Side-chain swaps in an antibody against a diguanylate cyclase/phosphodiesterase

The target is a diguanylate cyclase/phosphodiesterase from Acidithiobacillus, or possibly one domain of it. The site is a mostly helical surface with adjoining loops, and the binder is an antibody Fv. All structures and binding effects here are computed and await experimental confirmation.

Target sequence: MIVIHNQRVKSFIGALHSSAPFPALVTEPDAENSCHLGLWLLGEGKLQYGGNAALYRQLQERHARLHALAREAKALYDAGDKKGALQKGMDLERENEKLMALLKQ

Starting binder: VH: DVQLVESGGGLVQPGGSRKLSCAASGFTFGDHYMHWVRQAPEMGLEWVAYITAGGLVTYYGDTVKGRFTISRDNPKNTLFLQMTSLRSEDTAMYYCARVLTDPDGVLGGMDYWGQGTSVTVSS VL: NIMLTQSPSSLAVSAGERVTMSCKSTQSHLDDPFAEQERAWYQQKPGQSPKLLIYWLTDRHSGVPDRFTGSGSGTDFTLTINSVQPEDLAVYYCHQESGIHTFGGGTKLEIK

Folding the sequences together gives this model.
């Protein structure tokens, strides 16, 4: 699950730097509920973290924020603002680090 | 003030390994993409590698791909270049450089360079 | 991959003259819509580290005199120094930032 998630984040950031295709499931509306990590959080992840409501809420909020940042970066890229898209890509990396740190608790 | 200080160079035999460091100060290191660029004696500049601000994505020049690894430790404000399978063609001054960035975006260009560390690959 | 051919390799001019140097990529930028903008120029004075002059094709870095201008389109881009000063003695490098980064071979500028 974490390996697949990080591969998707790497592919998204790579696409901001080049003309490679953007990962489709990252920027769609409500994508946080249908991606690999989102599905895991609704299933086995809920069993593992759901007993700590504050931590589980933080996981869901940061994961949703991650997808929101990806949508913002893609929108800037598509509007011809690569400089701004790359800035959102840095925000995306920082958010991903925070999410990974929470998952290791 | 912005400072980038490379270290870890020196003499190494062909086939050997070396890890270069670049210590950053005077700016928020984790907000900047970083490069390694090298310059062989009496030659032009050759791009070696770059790494994103969070360290998640790396890119390499064709001449070093598979042999060199760029990495960073943001809590310690340090950039690294791990070099393996060194060849005489890797003899150069190695610079670290940061990417120009401001609150509005990643602007591109390497706006600050260190003074370099010399690597000599000789038998 | 993309190679940059930089010309001339060297030139000597008198102070006050206009200098133009050019850089040509060996490959089309069809796959990267920003490639024509992601171009930079660097100045390296003897014994010094390189210094950024121009980024994003035409933008001067802070503190760079306005006699330095960048331009270009397609596979070609140029650096112009409108009135060369004695302190402009250096080697100038063009740089392409489209995913994989590439430097030109350099243009050595000498002042007579």
């Amino acid at each position: 699950m974490i390996v697949i998630h990080n591969q998707r984040v790497k592919s998204f950031i790579g696409a901001l730097h080049s003309s490679a295709p953007f990962p489709a499931l990252v920027t769609e509306p409500d994508a946080e509920n249908s991606c690999h990590l989102g599905l895991w959080l609704l299933g086995e992840g809920k069993l593992q973290y759901g007993g700590n409501a504050a931590l589980y809420r933080q996981l869901q909020e940061r994961h949703a924020r991650l997808h929101a940042l990806a949508r913002e970066a893609k929108a800037l890229y598509d509007a011809g603002d690569k400089k701004g898209a790359l800035q959102k890509g840095m925000d995306l990396e920082r958010e991903n680090e925070k999410l990974m740190a929470l998952l290791k608790q | 003030d912005v400072q980038l200080v490379e270290s870890g160079g020196g003499l190494v035999q062909p086939g050997g390994s070396r890890k270069l460091s670049c210590a950053a100060s005077g700016f928020t290191f984790g907000d900047h993409y970083m490069h390694w660029v090298r310059q062989a004696p009496e030659m032009g500049l050759e791009w070696v590698a770059y790494i994103t601000a969070g360290g998640l994505v790396t890119y390499y020049g064709d001449t070093v791909k598979g042999r060199f690894t760029i990495s960073r430790d943001n809590p310690k404000n340090t950039l690294f270049l791990q070099m393996t399978s060194l060849r005489s063609e890797d003899t150069a001054m190695y610079y670290c450089a940061r990417v120009l960035t401001d609150p509005d975006g990643v602007l591109g260009g390497m706006d600050y360079w260190g003074q370099g560390t010399s690597v000599t690959v000789s038998s | 991959n993309i190679m940059l051919t930089q010309s001339p390799s060297s030139l000597a001019v008198s102070a006050g003259e206009r200098v133009t140097m050019s850089c040509k990529s060996t490959q089309s930028h069809l796959d990267d819509p920003f490639a024509e903008q992601e171009r930079a120029w660097y100045q390296q004075k003897p014994g010094q580290s390189p210094k950024l002059l121009i980024y994003w094709l035409t933008d001067r870095h802070s503190g760079v005199p306005d006699r330095f201008t960048g331009s270009g389109s397609g596979t070609d881009f140029t650096l112009t120094i409108n009135s060369v000063q004695p302190e402009d003695l250096a080697v100038y490098y063009c740089h392409q930032e489209s995913g994989i980064h590439t430097f030109g071979g350099g243009t050595k500028l000498e002042i007579k």

Heavy- and light-chain residues carry the prefixes H: and L:, and target residues carry none. Numbering runs sequentially along each chain, following no antibody scheme. Each step is compared with the parent sequence, the best design so far.

Step 1. H:Tyr50 rests against His17 and hydrogen-bonds to it. What change in predicted affinity results from leucine in its place?

Result: Predicted affinity holds about steady, and the swap is not kept. Leucine makes no lasting target contact, and H:Val106 loses Met90. The tyrosine seems dispensable in this setting.

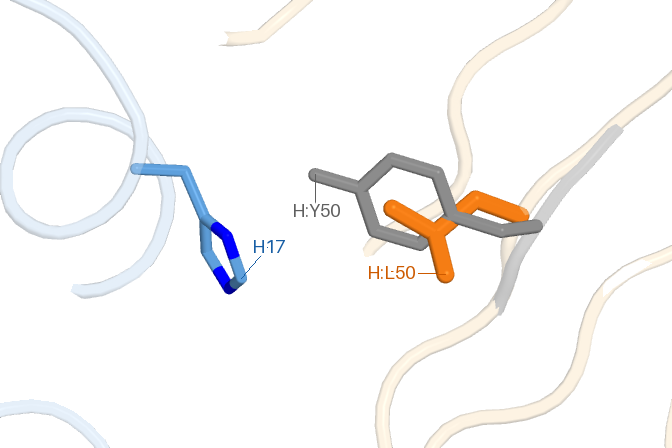
Leucine (orange) in place of H:Tyr50 (gray), beside the target's His17 (blue). In every panel, a dashed line is a polar contact in that particular model; the description keeps to bonds found in a majority of the models.

Step 2. H:Thr52 hydrogen-bonds to Glu93, while L:Phe34 lies against Tyr77, Gly80 and Lys82. With histidine in place of H:Thr52 and isoleucine in place of L:Phe34, should the variant bind less or more avidly?

Result: Far less avidly, by prediction. The variant cannot be placed reliably on the target. Histidine may crowd Glu93, or isoleucine may cover less surface than the ring.

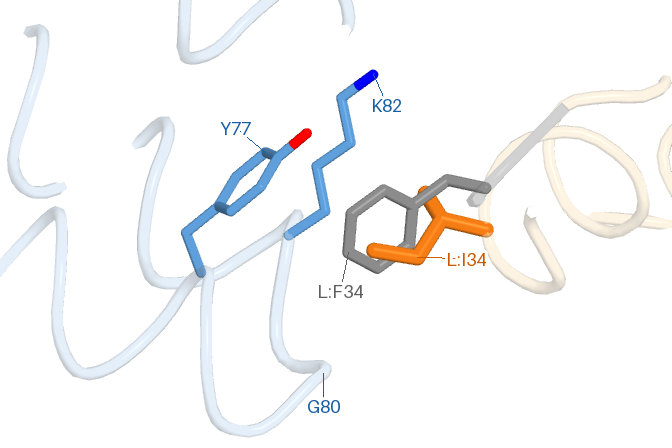
Isoleucine in place of L:Phe34, overlaid on the parent pose by Tyr77, Gly80 and Lys82.

Step 3. H:Tyr59 leans on His17. How would modelled binding shift with phenylalanine in its place?

Result: It would probably strengthen, and the swap joins the parent sequence. The ring still meets His17, while H:Tyr33 moves its hydrogen bond from His17 to the Leu86 backbone. Removing a hydroxyl with no target partner may make the ring easier to bury.

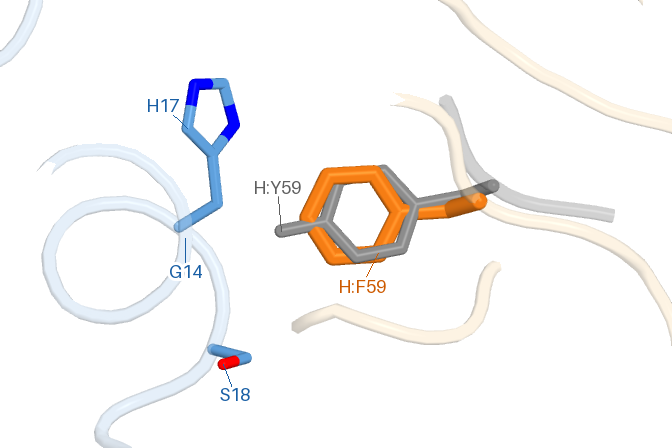
Phenylalanine in place of H:Tyr59, with Gly14, His17 and Ser18.

Step 4. H:Gly105 grazes Lys83 and Gln87, and L:Phe34 contacts Tyr77, Gly80 and Lys82. Is the binder improved by serine in place of H:Gly105 and tyrosine in place of L:Phe34?

Result: It appears so in the prediction, and both swaps carry forward. Serine settles against Lys83. Tyrosine keeps the ring contacts and adds hydrogen bonds to the backbone of Tyr77, Gly80 and Asp81. A hydroxyl plausibly suits this exposed backbone, though either swap could supply the gain.

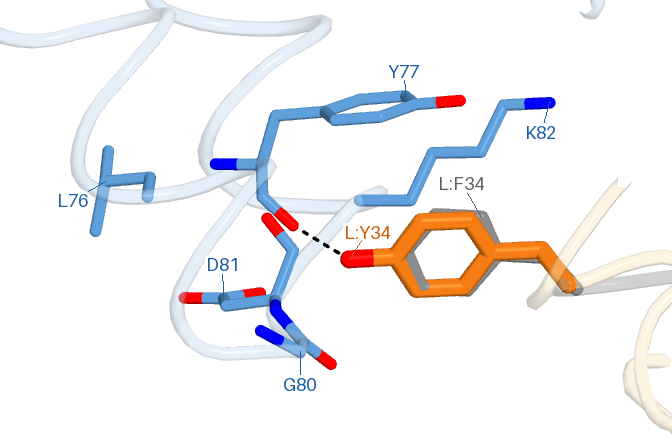
Tyrosine in place of L:Phe34, with Tyr77, Gly80, Asp81 and Lys82.

Step 5. L:Glu38 lies along Lys82 and forms a salt bridge with it, and L:Trp56 meets Lys83. Verdict on tryptophan in place of L:Glu38 and glutamine in place of L:Trp56?

Result: Strongly detrimental to predicted binding, with no dependable bound structure. Lysine favors an acid at its tip and a nonpolar surface along its stem, and these swaps probably remove such partners.

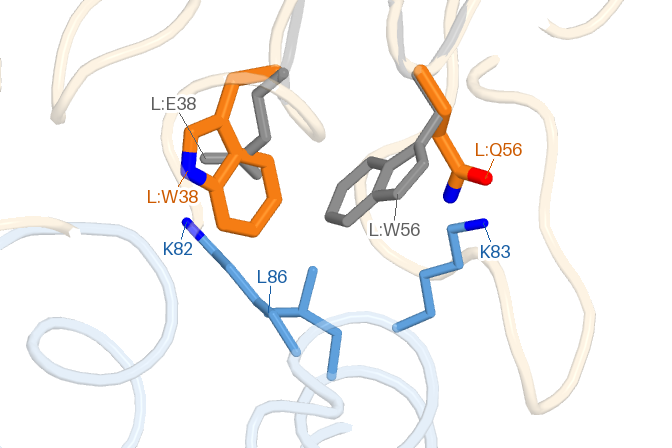
Tryptophan in place of L:Glu38 and glutamine in place of L:Trp56, overlaid on the parent pose by Lys82 and Lys83.

Step 6. H:Ala53 touches Met90, and L:Tyr34 bonds to the backbone around Gly80. Would ordering valine in place of H:Ala53 and glutamate in place of L:Tyr34 give a better binder?

Result: No, a much worse one is predicted, and its placement is uncertain. Glutamate may be repelled by Asp81, or valine may be too bulky beside Met90.

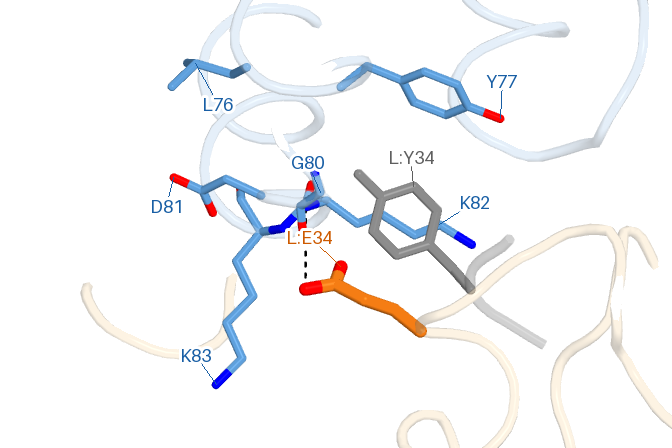
Glutamate in place of L:Tyr34, with Tyr77, Gly80, Asp81 and Lys82.

Step 7. The H:Gly54 backbone hydrogen-bonds to Glu93, and H:Asp104 skims Lys83, Gly84 and Gln87. How does predicted affinity change with aspartate in place of H:Gly54 and threonine in place of H:Asp104?

Result: Predicted affinity falls sharply, and no convincing complex emerges. Aspartate could repel Glu93 or strain the glycine turn, although the threonine may also contribute.

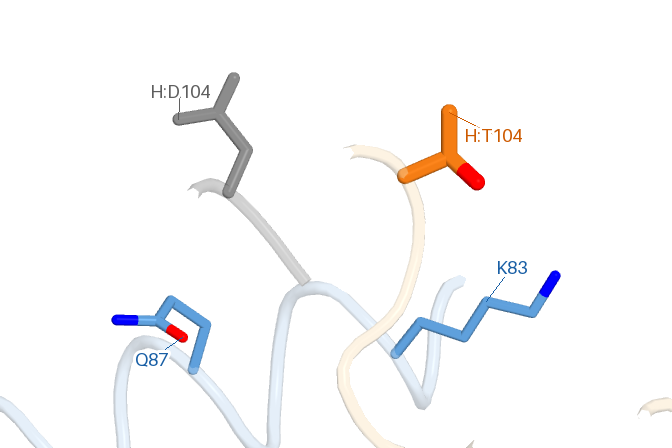
Threonine in place of H:Asp104, overlaid on the parent pose by Lys83 and Gln87.

Step 8. L:Asp32 only brushes Ser19. With leucine in its place, should the variant bind less or more avidly?

Result: About equally avidly, as computed, so the parent sequence stands. Leucine grazes Ser18 and Ser19, while H:Thr52 gains contact with His17 and L:Pro33 with Ser19. The position is probably too peripheral to matter much.

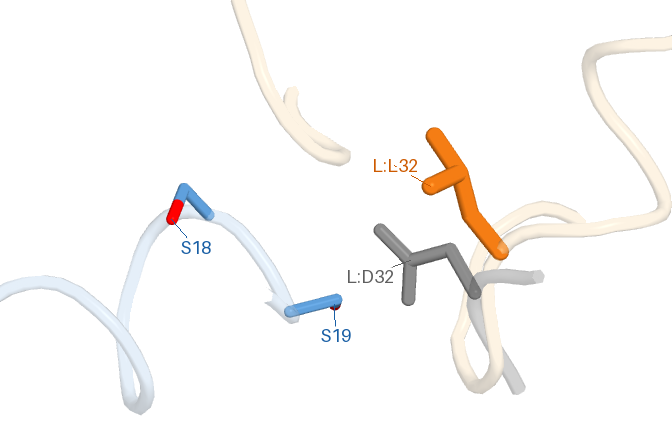
Leucine in place of L:Asp32, with Ser18 and Ser19.

Step 9. L:Ser98 lightly touches His17. How would modelled binding shift with proline in its place?

Result: It would probably not shift, and the swap is set aside. Proline skims His17 and Lys82. H:Thr52 now meets His17 and L:Pro33 meets Tyr77, but L:Gly99 loses its backbone hydrogen bond with His17, so gains and losses may cancel.

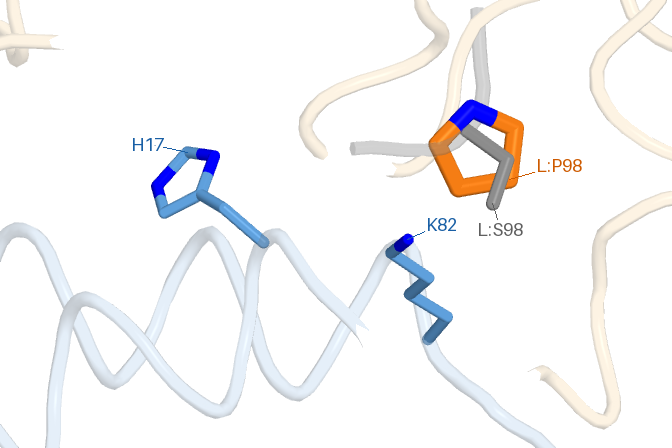
Proline in place of L:Ser98, with His17 and Lys82.

Step 10. H:Tyr33 sits against His17 and Met90 and hydrogen-bonds to the Leu86 backbone. Is the binder improved by lysine in its place?

Result: It appears not; predicted binding worsens greatly. Lysine keeps only His17. H:Ala53 loses Met90, and Lys83 loses its backbone bond with H:Val106 and its salt bridge with L:Asp59. A charge likely fits poorly beside the nonpolar Leu86 and Met90.

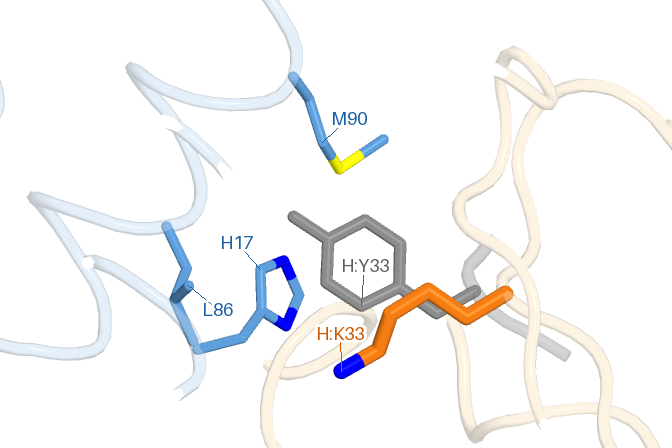
Lysine in place of H:Tyr33, with His17, Leu86 and Met90.

Step 11. H:Asp31 forms a salt bridge with Arg94, and H:Ser105 contacts Lys83. Verdict on serine in place of H:Asp31 and phenylalanine in place of H:Ser105?

Result: Highly detrimental in the prediction. The salt bridge becomes a hydrogen bond, phenylalanine covers Lys83 and Gly84, and L:Gly99 loses its bond with His17. Lost charge pairing, added bulk or both could be responsible.

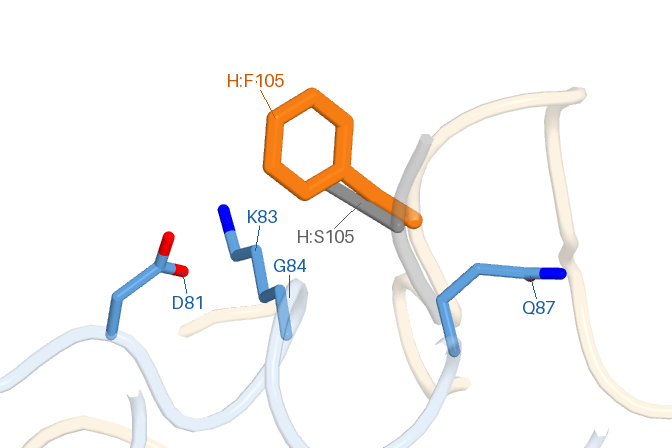
Phenylalanine in place of H:Ser105, with Asp81, Lys83, Gly84 and Gln87.

Step 12. H:Gly30 grazes Met90 and Arg94, and H:Tyr33 engages His17, Leu86 and Met90. H:Leu56 lies against Val9, Lys10 and Glu93, and L:Ser98 brushes His17. Would ordering leucine in place of both H:Gly30 and H:Tyr33, methionine in place of H:Leu56 and proline in place of L:Ser98 give a better binder?

Result: Yes, a better binder is predicted, and all four swaps enter the parent sequence. H:Met56 keeps the old contacts, including a backbone bond to Glu93, and reaches Asn6. H:Leu33 holds His17 and Met90 without the Leu86 bond, and H:Thr52 gains His17. H:Leu30 and L:Pro98 touch the target only lightly. Methionine's reach may help, but no swap can be credited alone.

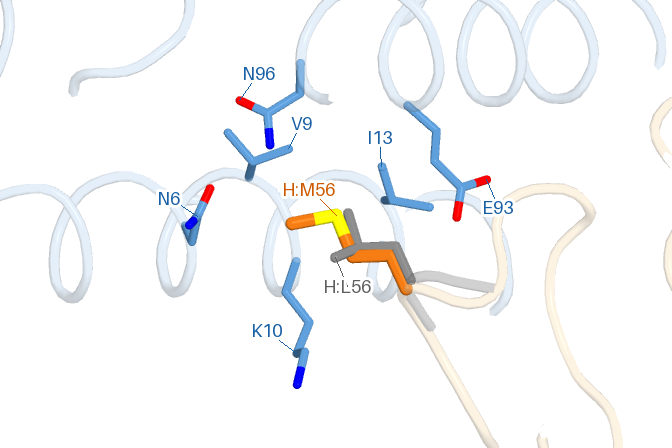
Methionine in place of H:Leu56, with Asn6, Val9, Lys10 and Glu93.

Step 13. H:Met56 reaches Asn6, H:Phe59 meets Gly14 and His17, H:Ser105 touches Lys83, and L:Tyr34 bonds to the backbone around Gly80. With leucine, tyrosine, glycine and phenylalanine in their respective places, should the variant bind less or more avidly?

Result: Much less avidly, by prediction. Those contacts with Asn6, Gly14 and Lys83 vanish, as do the hydrogen bonds of L:Tyr34 and L:Gly99, although H:Gly105 gains a backbone bond to Gln87. These swaps restore starting residues, suggesting that small packing and bonding differences matter collectively.

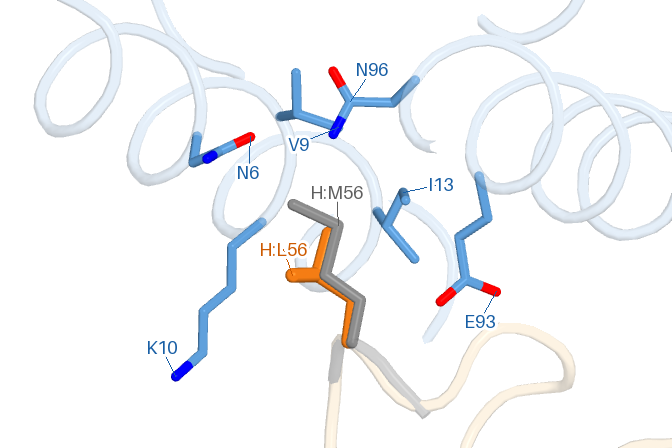
Leucine in place of H:Met56, with Asn6, Val9, Lys10 and Glu93.

Step 14. The H:Gly55 backbone bonds to Glu93, H:Phe59 covers Gly14 and His17, H:Asp104 skims the helix around Gly84, and L:Tyr34 holds the Gly80 loop. How would modelled binding shift with leucine, valine, threonine and aspartate in their respective places?

Result: It would likely weaken severely, and no trustworthy bound arrangement is found. Losing aromatic rings, altering a glycine turn and bringing an acid near Asp81 are all plausible causes.

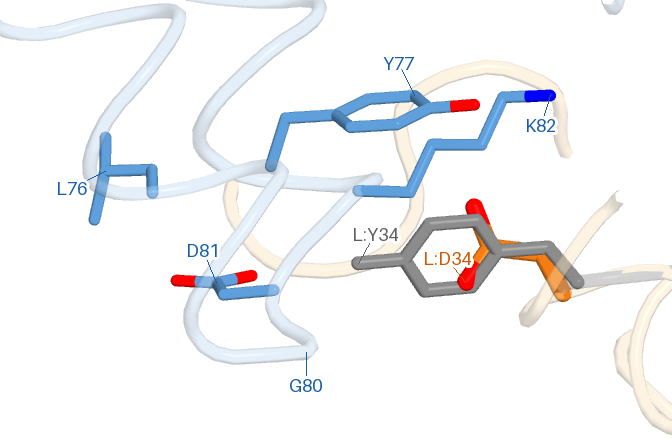
Aspartate in place of L:Tyr34, overlaid on the parent pose by Tyr77, Gly80, Asp81 and Lys82.

Step 15. L:Pro33 grazes Tyr77, and L:Trp56 lies across Lys82 and Lys83. Is the binder improved by lysine in place of L:Pro33 and threonine in place of L:Trp56?

Result: It appears not; computed binding is far worse. Lysine finds no stable partner, and threonine scarcely reaches Lys83. H:Leu107 gains Leu86 and L:Pro98 presses on Lys82, but H:Ala53 loses Met90, and Lys83 loses H:Ser105 and its bond with H:Val106. Threonine is probably too small to support the lysines, and proline may have stiffened its loop.

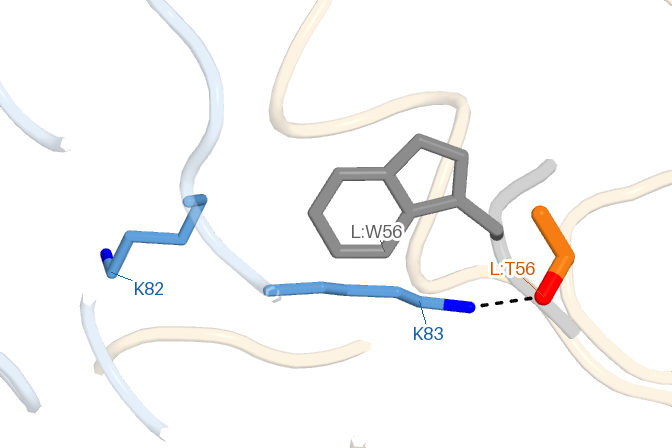
Threonine in place of L:Trp56, with Lys82 and Lys83.

Step 16. H:Leu30 brushes Met90 and Arg94, while H:Val106 contacts Leu86 and pairs backbone to backbone with Lys83. Verdict on asparagine in place of H:Leu30 and serine in place of H:Val106?

Result: Detrimental, as modelled. Asparagine only grazes Arg94, and serine only grazes Lys83. H:Leu107 shifts from Lys83 to Leu86, and H:Ala53 loses Met90. Valine's nonpolar contact may seat the loop for its backbone bond, though that swap is not tested alone.

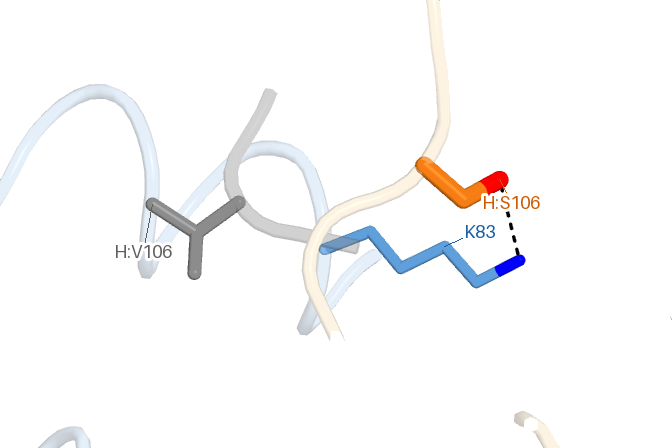
Serine in place of H:Val106 by Lys83, with the parent overlaid on the new pose.

Step 17. H:Tyr50 still rests on His17 and hydrogen-bonds to it. What happens to predicted affinity with arginine in its place?

Result: Predicted affinity falls steeply. Arginine hydrogen-bonds to His17 without packing against it, while H:Thr52 loses His17, H:Ala53 loses Met90 and H:Phe59 loses Gly14. H:Leu107 gains Leu86. Since leucine is tolerated here in the starting design, arginine's charge and length are likelier causes than the missing ring.

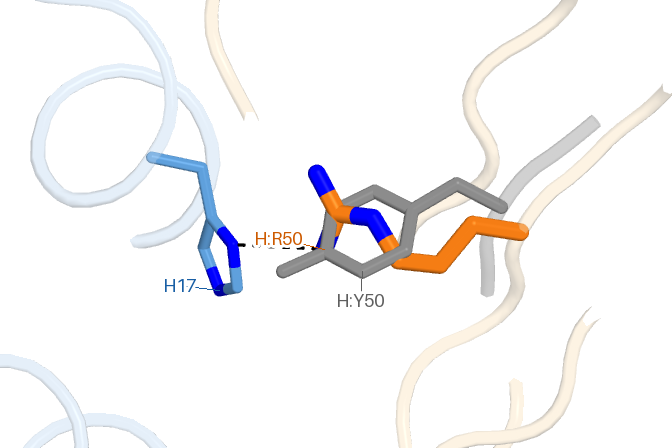
Arginine in place of H:Tyr50, with His17.

Step 18. H:Asp104 skims the helix around Gly84, H:Ser105 meets Lys83, L:Asp32 now rests on Ser19, and L:Tyr34 holds the Gly80 loop. Would ordering serine, leucine, alanine and aspartate in their respective places give a better binder?

Result: No, a far worse binder is expected. H:Ser104 has no lasting contact, H:Leu105 keeps Lys83, and L:Ala32 grazes Lys82. L:Asp34 contacts Lys82 and bonds to its backbone but sits near the like-charged Asp81. H:Val106 loses its Lys83 bond, H:Leu107 moves to Leu86, and H:Ala53 loses Met90, while L:Pro33 gains Gly80 and Lys82. Repulsion would fit every variant with an acid in place of L:Tyr34, though each carries other swaps.

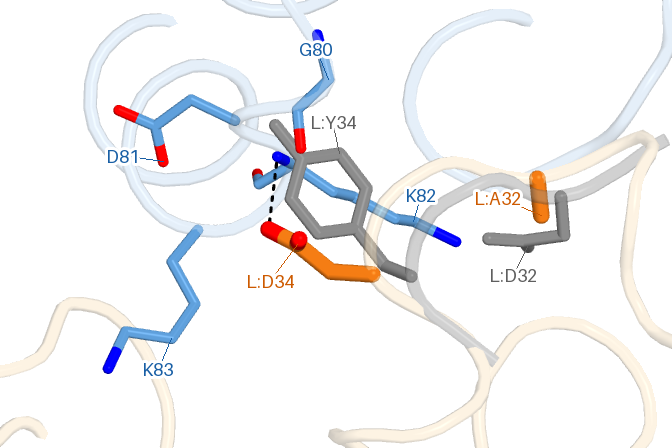
Aspartate in place of L:Tyr34 and alanine in place of L:Asp32 by Asp81 and Lys82, with the parent overlaid on the new pose.

The best design comes from step 12 and is predicted to bind far better than the start, with a confidently modelled interface. It carries H:Leu30, H:Leu33, H:Met56, H:Phe59, H:Ser105, L:Tyr34 and L:Pro98.

Final binder: VH: DVQLVESGGGLVQPGGSRKLSCAASGFTFLDHLMHWVRQAPEMGLEWVAYITAGGMVTFYGDTVKGRFTISRDNPKNTLFLQMTSLRSEDTAMYYCARVLTDPDSVLGGMDYWGQGTSVTVSS VL: NIMLTQSPSSLAVSAGERVTMSCKSTQSHLDDPYAEQERAWYQQKPGQSPKLLIYWLTDRHSGVPDRFTGSGSGTDFTLTINSVQPEDLAVYYCHQEPGIHTFGGGTKLEIK

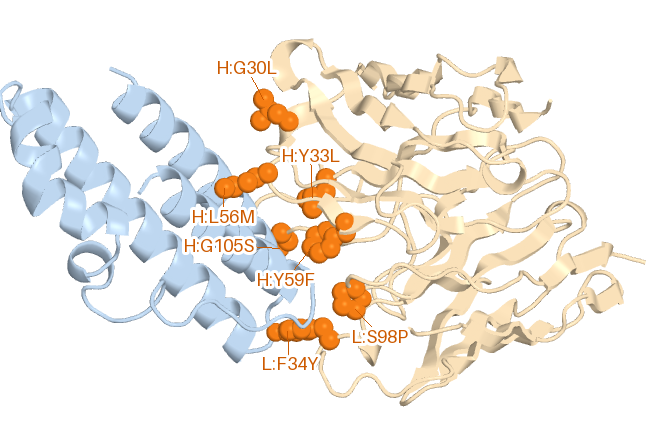
The final complex, with the target pale blue, the binder pale orange and side chains that differ from the start as orange spheres.

Around the target's His17 and Met90, the predictions favor uncharged, largely nonpolar side chains: H:Leu33, H:Tyr50, H:Ala53 and H:Phe59, the last being the only gain shown by a lone swap. They favor hydrogen bonds to Glu93 from H:Thr52 and the backbone of H:Gly54, H:Gly55 and H:Met56, with the methionine and H:Val57 lying along the target's first helix. Acids suit the basic residues, pairing H:Asp31 with Arg94, L:Glu38 with Lys82 and L:Asp59 with Lys83. Nearby, the favored arrangement has L:Tyr34 bonding to exposed backbone, broad L:Trp56 against the lysines, small H:Ser105 and nonpolar H:Leu107 at Lys83, and H:Val106 against Leu86.

The predictions argue most directly against a positive charge in place of H:Leu33 or H:Tyr50. Less certainly, because the swaps come in groups, they argue against acids near Asp81 or Glu93, side chains on the turn glycines, bulk in place of H:Ser105, and small polar replacements for L:Trp56 or H:Val106.